Researcher: The target is a bacterial AB hydrolase-1 domain-containing protein.

Target sequence: MIEQKVKFNSDGFALDGAFFIDESNNDPRLPIVIVCSGFTGLKNIHPERFARALTPKGFTTFGFDYRGFCASEGPHEKVLLEEQVRDIANAVAFVSRRAGEEGRKIVLAGWGMAGGLILDAFKLNAQVAALVAMNGFYDAKRVQKALRGERGWEEFLAFVQDERCRLSQGGEARGIDPFDIYPLDPVSREYVDNVLRKNPDYGLTSDLNFADSLLAFNPEANLLGFERTPLLIAHGAENALHPLEEPRSLHAKYPGPKELFLLQGGGHTEWMLDEHPLFIEFSGKVAEWIKANC

Starting binder: DDDDDAEVQRWLRNSKNAIAMFQVVRLVAEALESGGTVDDVLSALDLDDPEQRRLARLLARMLWRLAKEKGITTAEEFYRRYGGFAF

Modelled complex:
Amino acid sequence: MIEQKVKFNSDGFALDGAFFIDESNNDPRLPIVIVCSGFTGLKNIHPERFARALTPKGFTTFGFDYRGFCASEGPHEKVLLEEQVRDIANAVAFVSRRAGEEGRKIVLAGWGMAGGLILDAFKLNAQVAALVAMNGFYDAKRVQKALRGERGWEEFLAFVQDERCRLSQGGEARGIDPFDIYPLDPVSREYVDNVLRKNPDYGLTSDLNFADSLLAFNPEANLLGFERTPLLIAHGAENALHPLEEPRSLHAKYPGPKELFLLQGGGHTEWMLDEHPLFIEFSGKVAEWIKANC
Amino acid sequence: DDDDDAEVQRWLRNSKNAIAMFQVVRLVAEALESGGTVDDVLSALDLDDPEQRRLARLLARMLWRLAKEKGITTAEEFYRRYGGFAF
Repeated sequence: MIEQKVKFNSDGFALDGAFFIDESNNDPRLPIVIVCSGFTGLKNIHPERFARALTPKGFTTFGFDYRGFCASEGPHEKVLLEEQVRDIANAVAFVSRRAGEEGRKIVLAGWGMAGGLILDAFKLNAQVAALVAMNGFYDAKRVQKALRGERGWEEFLAFVQDERCRLSQGGEARGIDPFDIYPLDPVSREYVDNVLRKNPDYGLTSDLNFADSLLAFNPEANLLGFERTPLLIAHGAENALHPLEEPRSLHAKYPGPKELFLLQGGGHTEWMLDEHPLFIEFSGKVAEWIKANC
Repeated sequence: DDDDDAEVQRWLRNSKNAIAMFQVVRLVAEALESGGTVDDVLSALDLDDPEQRRLARLLARMLWRLAKEKGITTAEEFYRRYGGFAF
């Protein structure tokens, strides 16, 4: 597998991206698959992992770092979902030139939070033939209520209101642990504490703007314009971070061609290893679905 | 050993084993970064359940073998294949 490093412009920021190709297996009749990172947007993890699974099957894939992450320009460690949506839409626009020159379609795939971000990105740029939403969530308030419970949800809302009041009265801006804003199930907490935080590229702070951006995030609320675009909703059946209500609600509301695939035995991220049997099953299903629907 | 790999593969299909698996991933990454050995990983495992500890040791040997076969020598490089983000 070779990596063709590129940069593209998103809202005046130069973002670091790459095309991934297996020269031995490349099939120019297959689409280019854009694989979008989840929450932290850390460099070269999920996009490259899917590249290693998909390129031997003949796909070209594309991955990139969101603004402010790794080699990409922008404010460091600032997560605003609307800005990441724009980075995805601009990645589609960038890839569209190469896709057009090669006579290839584009598939837009998103992991975790990006499972929902790609829906909002499609509303900005519809130059894709199909969508793949992977372990995502589609109504942030619904997920937050489910993760926190009723009391925890009320406490979180009070925290957000208190922070807004403090800042509006001239309080100093301060960093907030992003996982105080996005609560973790025990498995995901273990992963964060023992794997993610050991990565030197990991960003450690956020702010009230992330909380506001997340609480406003509801890509399934308006699905006008999706009537002709196939969607695969692929989800770990044991996912305790993004409950099954999320993929089931999106599937019920989605107006276009659709499939719901539940990965039996899979949680959120523990199976994201190249040789993991659930990752092999999941990436195989994604590849087969793309071939059948593009 | 093929029987050990098959047993590890079955164990991995159950998300309840994720915490043990994440401990193994971290310890392998640390040992690679420090120029250690698989024995450093095996010595550092902190799991109370004997069956979990046995399977975690098998996974550690499998991941160490795979890392060496692929020429992986840093924690960063290891996490790119064997670590993920929570979201």

All structures and binding effects here are computed rather than measured, and may be mistaken.

What does R26L do in the binder's helix 2?

Modeller: It is predicted to be harmless, with no gain. Arginine lies against target N194 and K198, whereas leucine meets V195. The new hydrophobic contact may just offset what is lost. The baseline keeps R26.

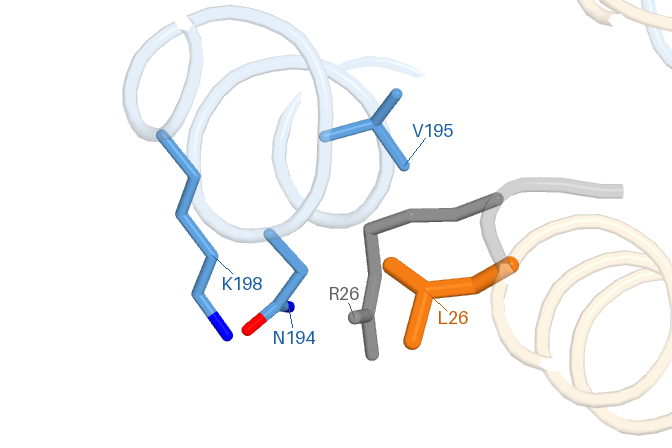
R26L beside target N194, V195 and K198, with the old side chain gray, the new one orange and target residues blue. Here and below, any dashes link polar atoms that lie close in one sampled model; the text follows the consensus of the predictions, so the two can differ.

Researcher: And Y79E, in helix 5?

Modeller: That is expected to reduce affinity. Tyrosine rests on target V195, which glutamate only grazes, and binder R80 and R81 lose contacts with target R52. A carboxylate is probably a poor replacement for a ring beside valine. Y79 stays.

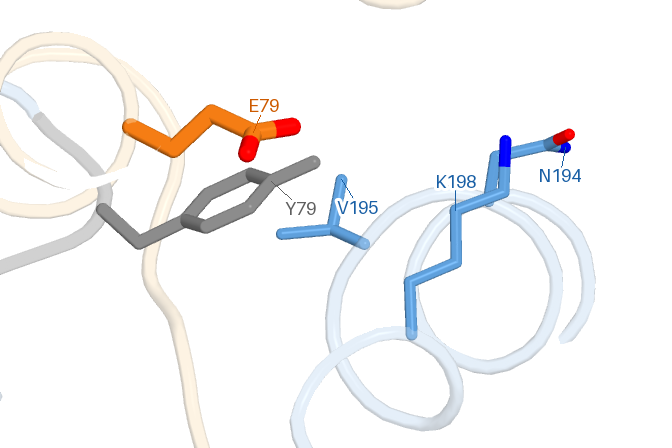
Y79E with target N194, V195 and K198.

Researcher: What about F87D, at the tip of the C-terminal tail?

Modeller: It is predicted to be harmful. Phenylalanine sits among target F39, F179, Y182, L184 and L241. Aspartate instead touches G38 and W111 and hydrogen-bonds to the backbone of F39 and T40. Those bonds apparently cannot repay the lost hydrophobic packing, so the baseline stands.

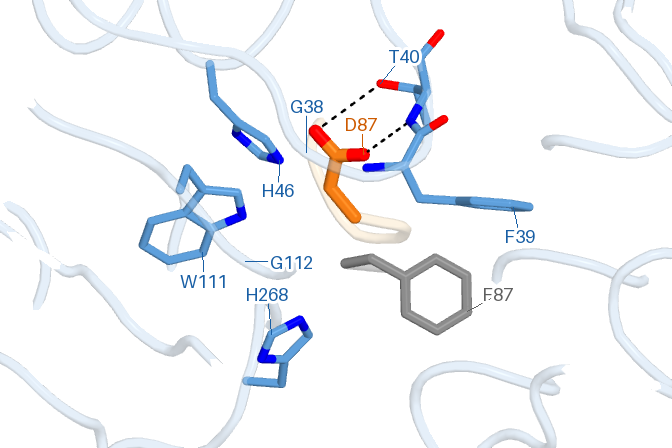
F87D with target G38, F39, T40, W111 and H268.

Researcher: How does S15R, in helix 2, fare?

Modeller: It is expected to enhance affinity. Serine hardly reaches the target, while arginine lies against target E238 and E270 and forms a salt bridge with the latter. A long, positive side chain seems to suit this acidic patch, despite some losses elsewhere, including binder K70's salt bridge to target E275. S15R enters the baseline.

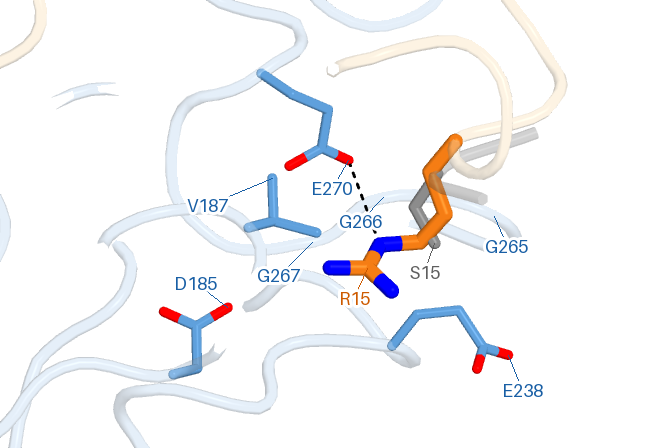
S15R with target E238, G265, G267 and E270.

Researcher: What happens with E51D, in helix 4?

Modeller: Predicted affinity is about the same. Neither acid makes a lasting contact with the target, which is probably why shortening the side chain matters little. E51 is retained.

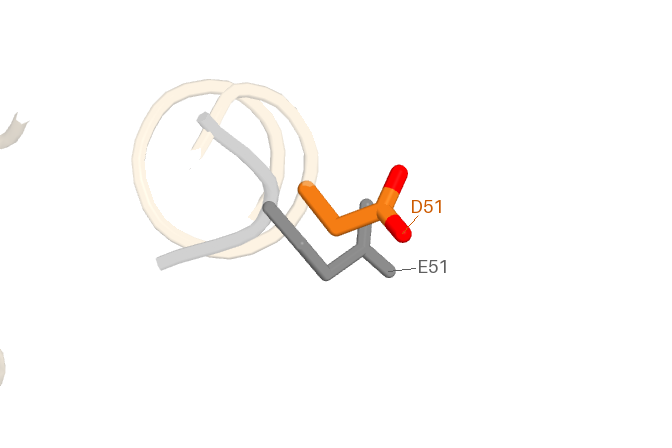
E51D, with no target residue near enough to draw.

Researcher: And A18M+F22A+F85K+A86P, spanning helix 2 and the tail?

Modeller: This variant is predicted to be very harmful and is dropped. It has no reliable placement on the target, so only the old contacts offer clues. Binder A18 touches target E270, F22 covers target V187, Y191 and E270, and F85 also leans on Y191. Both rings go, and proline removes the backbone NH at position 86, where alanine's backbone bonds to target H46 and W111. Any of these changes could contribute.

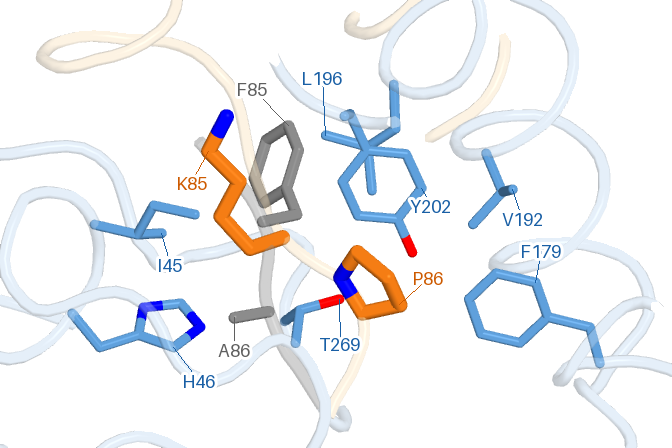
F85K+A86P with target I45, H46, V192, L196 and T269.

Researcher: What does Y79R do in helix 5?

Modeller: It is expected to enhance affinity greatly. The side chain moves from target V195 to N199 and P200. Binder R15 also gains target G265 and G266, and binder Y82 hydrogen-bonds to target E275. Since glutamate fares poorly here, arginine's reach and positive charge may both matter, though no salt bridge appears and the contacts do not fully explain so large a gain. The baseline now carries S15R+Y79R.

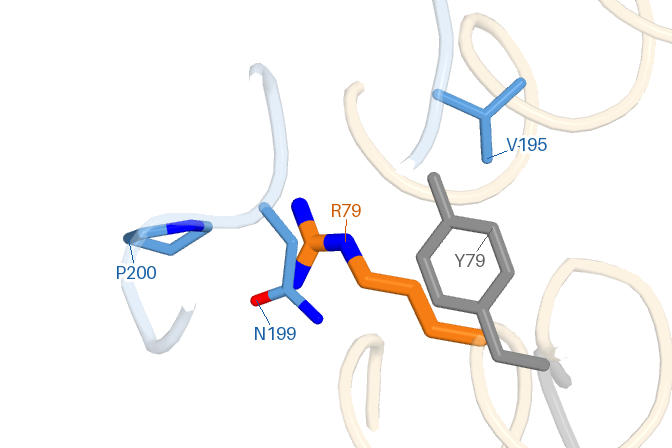
Y79R with target V195, N199 and P200.

Researcher: How about L12A+A18E+R81D+F85W, across helices 1, 2 and 5 and the tail?

Modeller: Together they are expected to reduce affinity sharply, and no dependable binding arrangement emerges. In the baseline, L12 rests on target H276, A18 adjoins target E270, and R81 forms a salt bridge with target D274. The new acids could therefore face like charges, while tryptophan might crowd the space by target Y191 and M272. The blame cannot be divided, and none is kept.

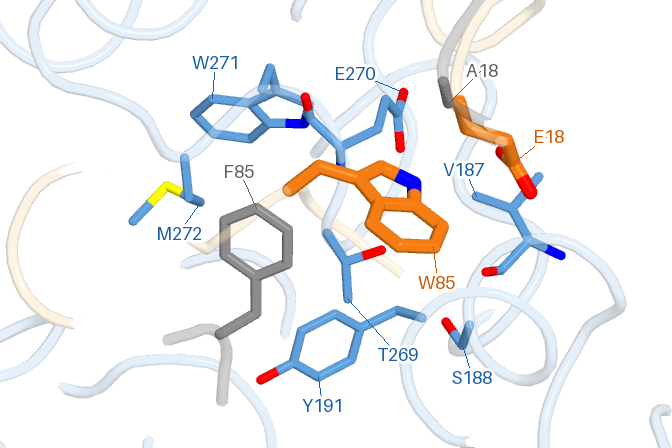
F85W+A18E laid onto the baseline's pose, with target Y191, T269, E270 and M272.

Researcher: And L66S, in helix 4?

Modeller: It is predicted to be harmful. Leucine lies against target E275, and serine hydrogen-bonds to it instead. Elsewhere, binder L12 gains target P277 while binder R13 loses target L278. A hydrogen bond that competes with water may be worth less than leucine's packing. L66 remains.

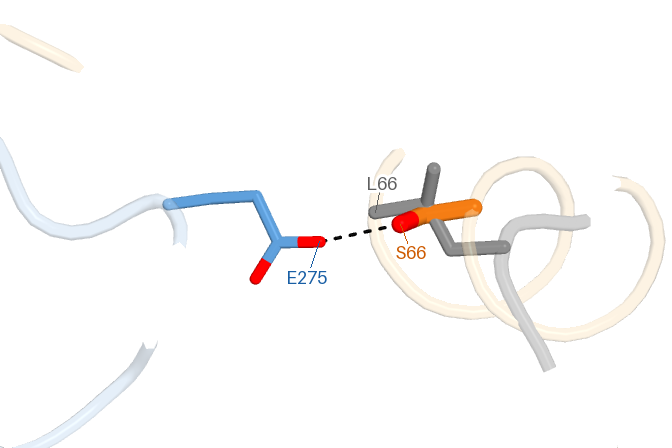
L66S with target E275.

Researcher: What comes of Q9V+F22K+R79Y+F87L, in helices 1, 2 and 5 and the tail?

Modeller: The set is predicted to be very harmful, leaving the binder's placement uncertain. Valine cannot make Q9's side-chain hydrogen bond to the backbone of target E275. Lysine puts a charge where F22 covers target V187, Y191 and V195, and leucine shrinks the tail's tip. R79Y also undoes a helpful substitution, though its share here is unknown. The baseline holds.

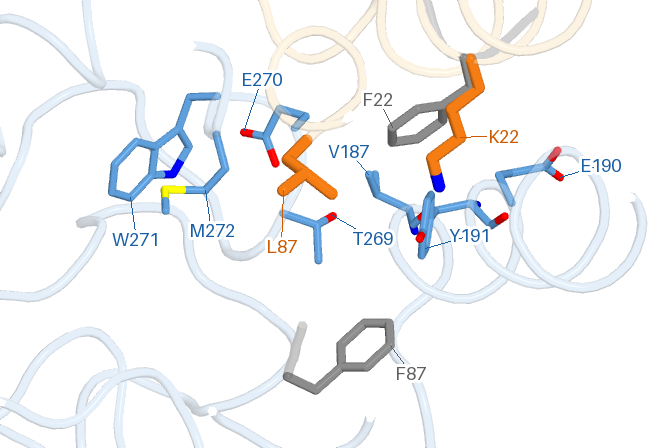
F87L+F22K laid onto the baseline's pose, with target V187, E190, Y191 and T269.

Researcher: And K70H+F85M+A86G+F87I, in helix 4 and the tail?

Modeller: This combination is predicted to be helpful. K70 only brushes target E275, and histidine has no stable contact. M85 preserves packing against target Y191, M272 and L273 and adds a backbone hydrogen bond to H46. The backbone bonds at position 86 switch from target H46 and W111 to Y191 and T269. I87 gives up much of phenylalanine's packing but keeps target Y191 and V192, and its backbone bonds to W111. A more flexible tail may settle better, but no single substitution can take the credit. All four join the baseline.

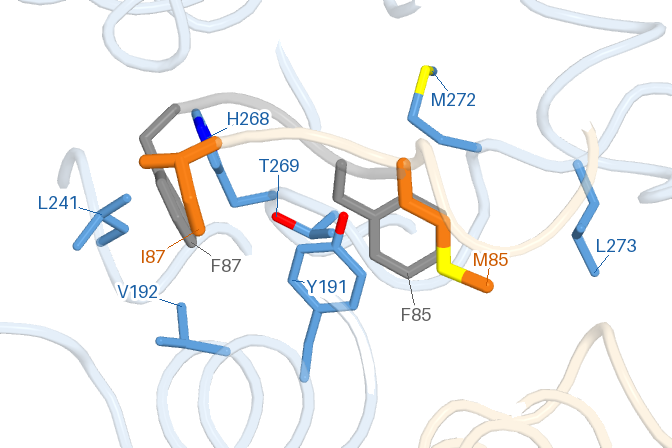
F87I+F85M with target Y191, V192, M272 and L273.

Researcher: What about R15T+M85H+G86P+I87F, in helix 2 and the tail?

Modeller: They are expected to reduce affinity greatly. Threonine loses R15's salt bridge to target E270. H85 meets target I45 instead of packing against Y191, M272 and L273. P86 gains packing but loses glycine's backbone bonds to target Y191 and T269. F87 reaches the target's hydrophobic cluster around F179 again, so filling it is apparently not enough. The variant is set aside, with no one cause isolated.

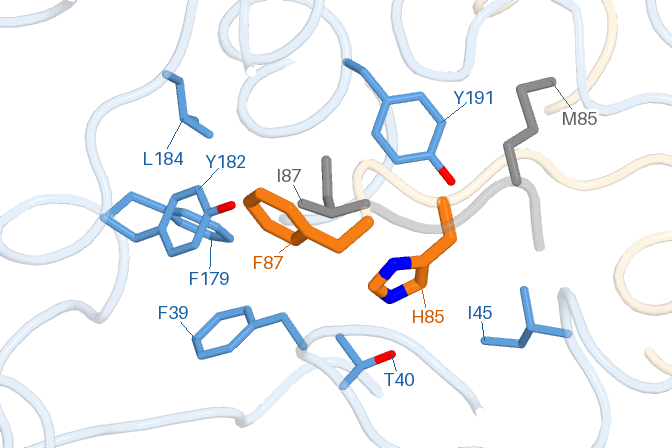
I87F+M85H with target F39, I45, F179, Y182 and L184.

Researcher: How does I87M fare alone at the tip?

Modeller: It is predicted to be harmful. Packing shifts from target Y191 and V192 to T40, L184 and L241, and binder G86 loses its backbone bond to target T269. Both side chains are hydrophobic, so shape probably matters in this version of the tail. I87 stays.

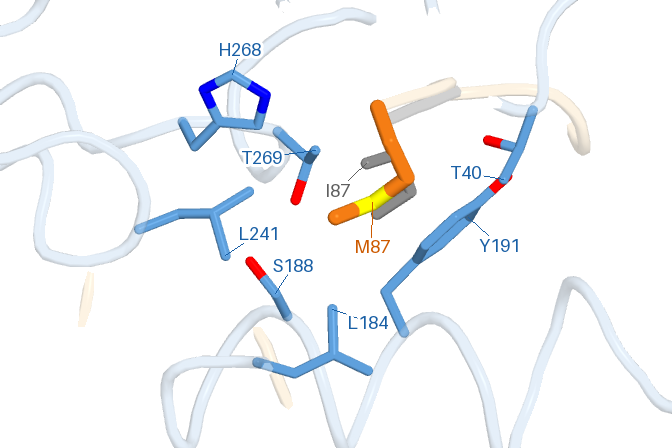
I87M with target T40, L184, Y191, L241 and H268.

Researcher: And R15K, in helix 2?

Modeller: Little change in affinity is expected. Lysine still touches target G267 and E270. It lacks the salt bridge but adds V187 and a hydrogen bond to the backbone of E238, which may compensate. The baseline keeps arginine.

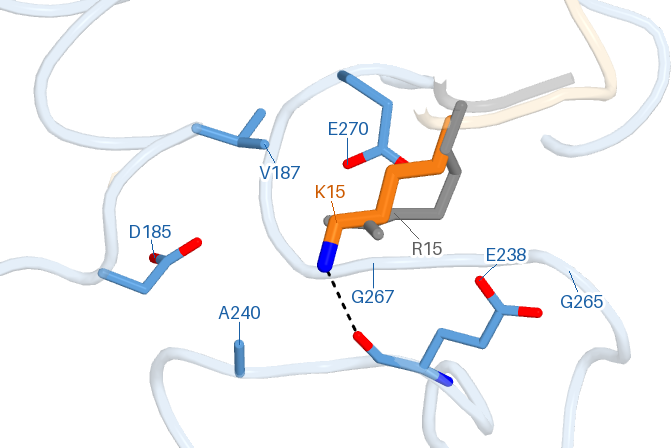
R15K with target V187, E238, G267 and E270.

Researcher: What does I19V do in the same helix?

Modeller: It is predicted to be harmless but brings no benefit. Both residues rest on target E190, suggesting that isoleucine's extra carbon adds little. I19 is retained.

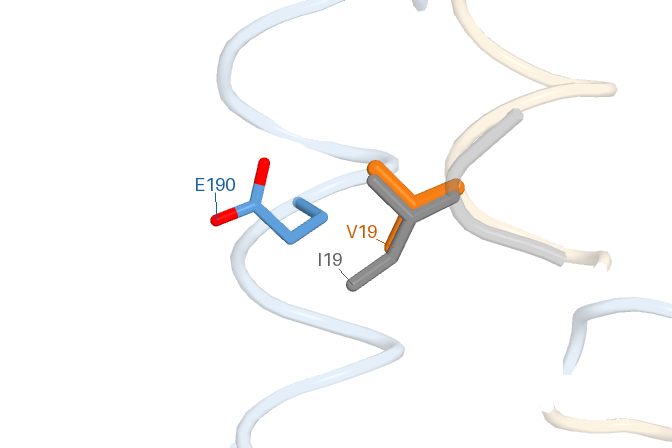
I19V with target E190.

Researcher: Which design is best overall?

Modeller: The one carrying S15R+K70H+Y79R+F85M+A86G+F87I. It is expected to bind far better than the start, and its interface is predicted with confidence.

Final binder: DDDDDAEVQRWLRNRKNAIAMFQVVRLVAEALESGGTVDDVLSALDLDDPEQRRLARLLARMLWRLAKEHGITTAEEFRRRYGGMGI

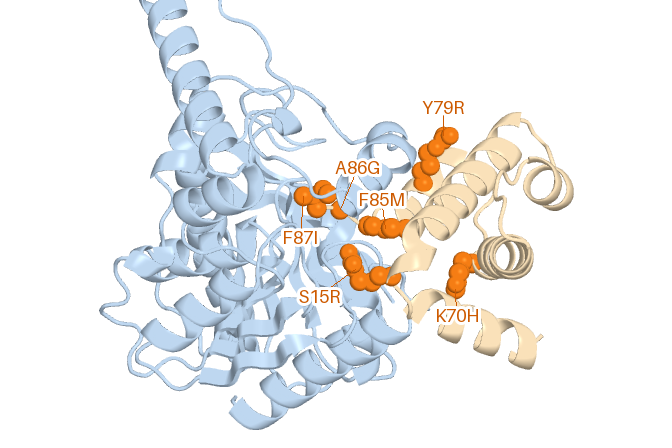
The final complex, with the target pale blue, the binder pale orange and side chains that differ from the start as orange spheres.

Researcher: So what does this target want from a binder?

Modeller: The predictions favor a long, positive side chain at binder position 15, beside target E238 and E270, and arginine at 79, near target K198 to P200. They prefer leucine to serine at 66. In the tail they favor M85, G86 and I87, which combine hydrophobic packing around target Y191 with backbone hydrogen bonds, although that gain belongs to a set that includes H70.

Binder L12, A18, F22 and R81 also line the interface. Keeping them hydrophobic, small, aromatic and positive, respectively, looks prudent, but that rests only on combined substitutions. Positions 19, 26 and 51 tolerate the changes tried.

The predictions argue against acids at 79 or 87 and against methionine at the tip of the final tail. Proline at 86 is suspect too, though it never appears alone.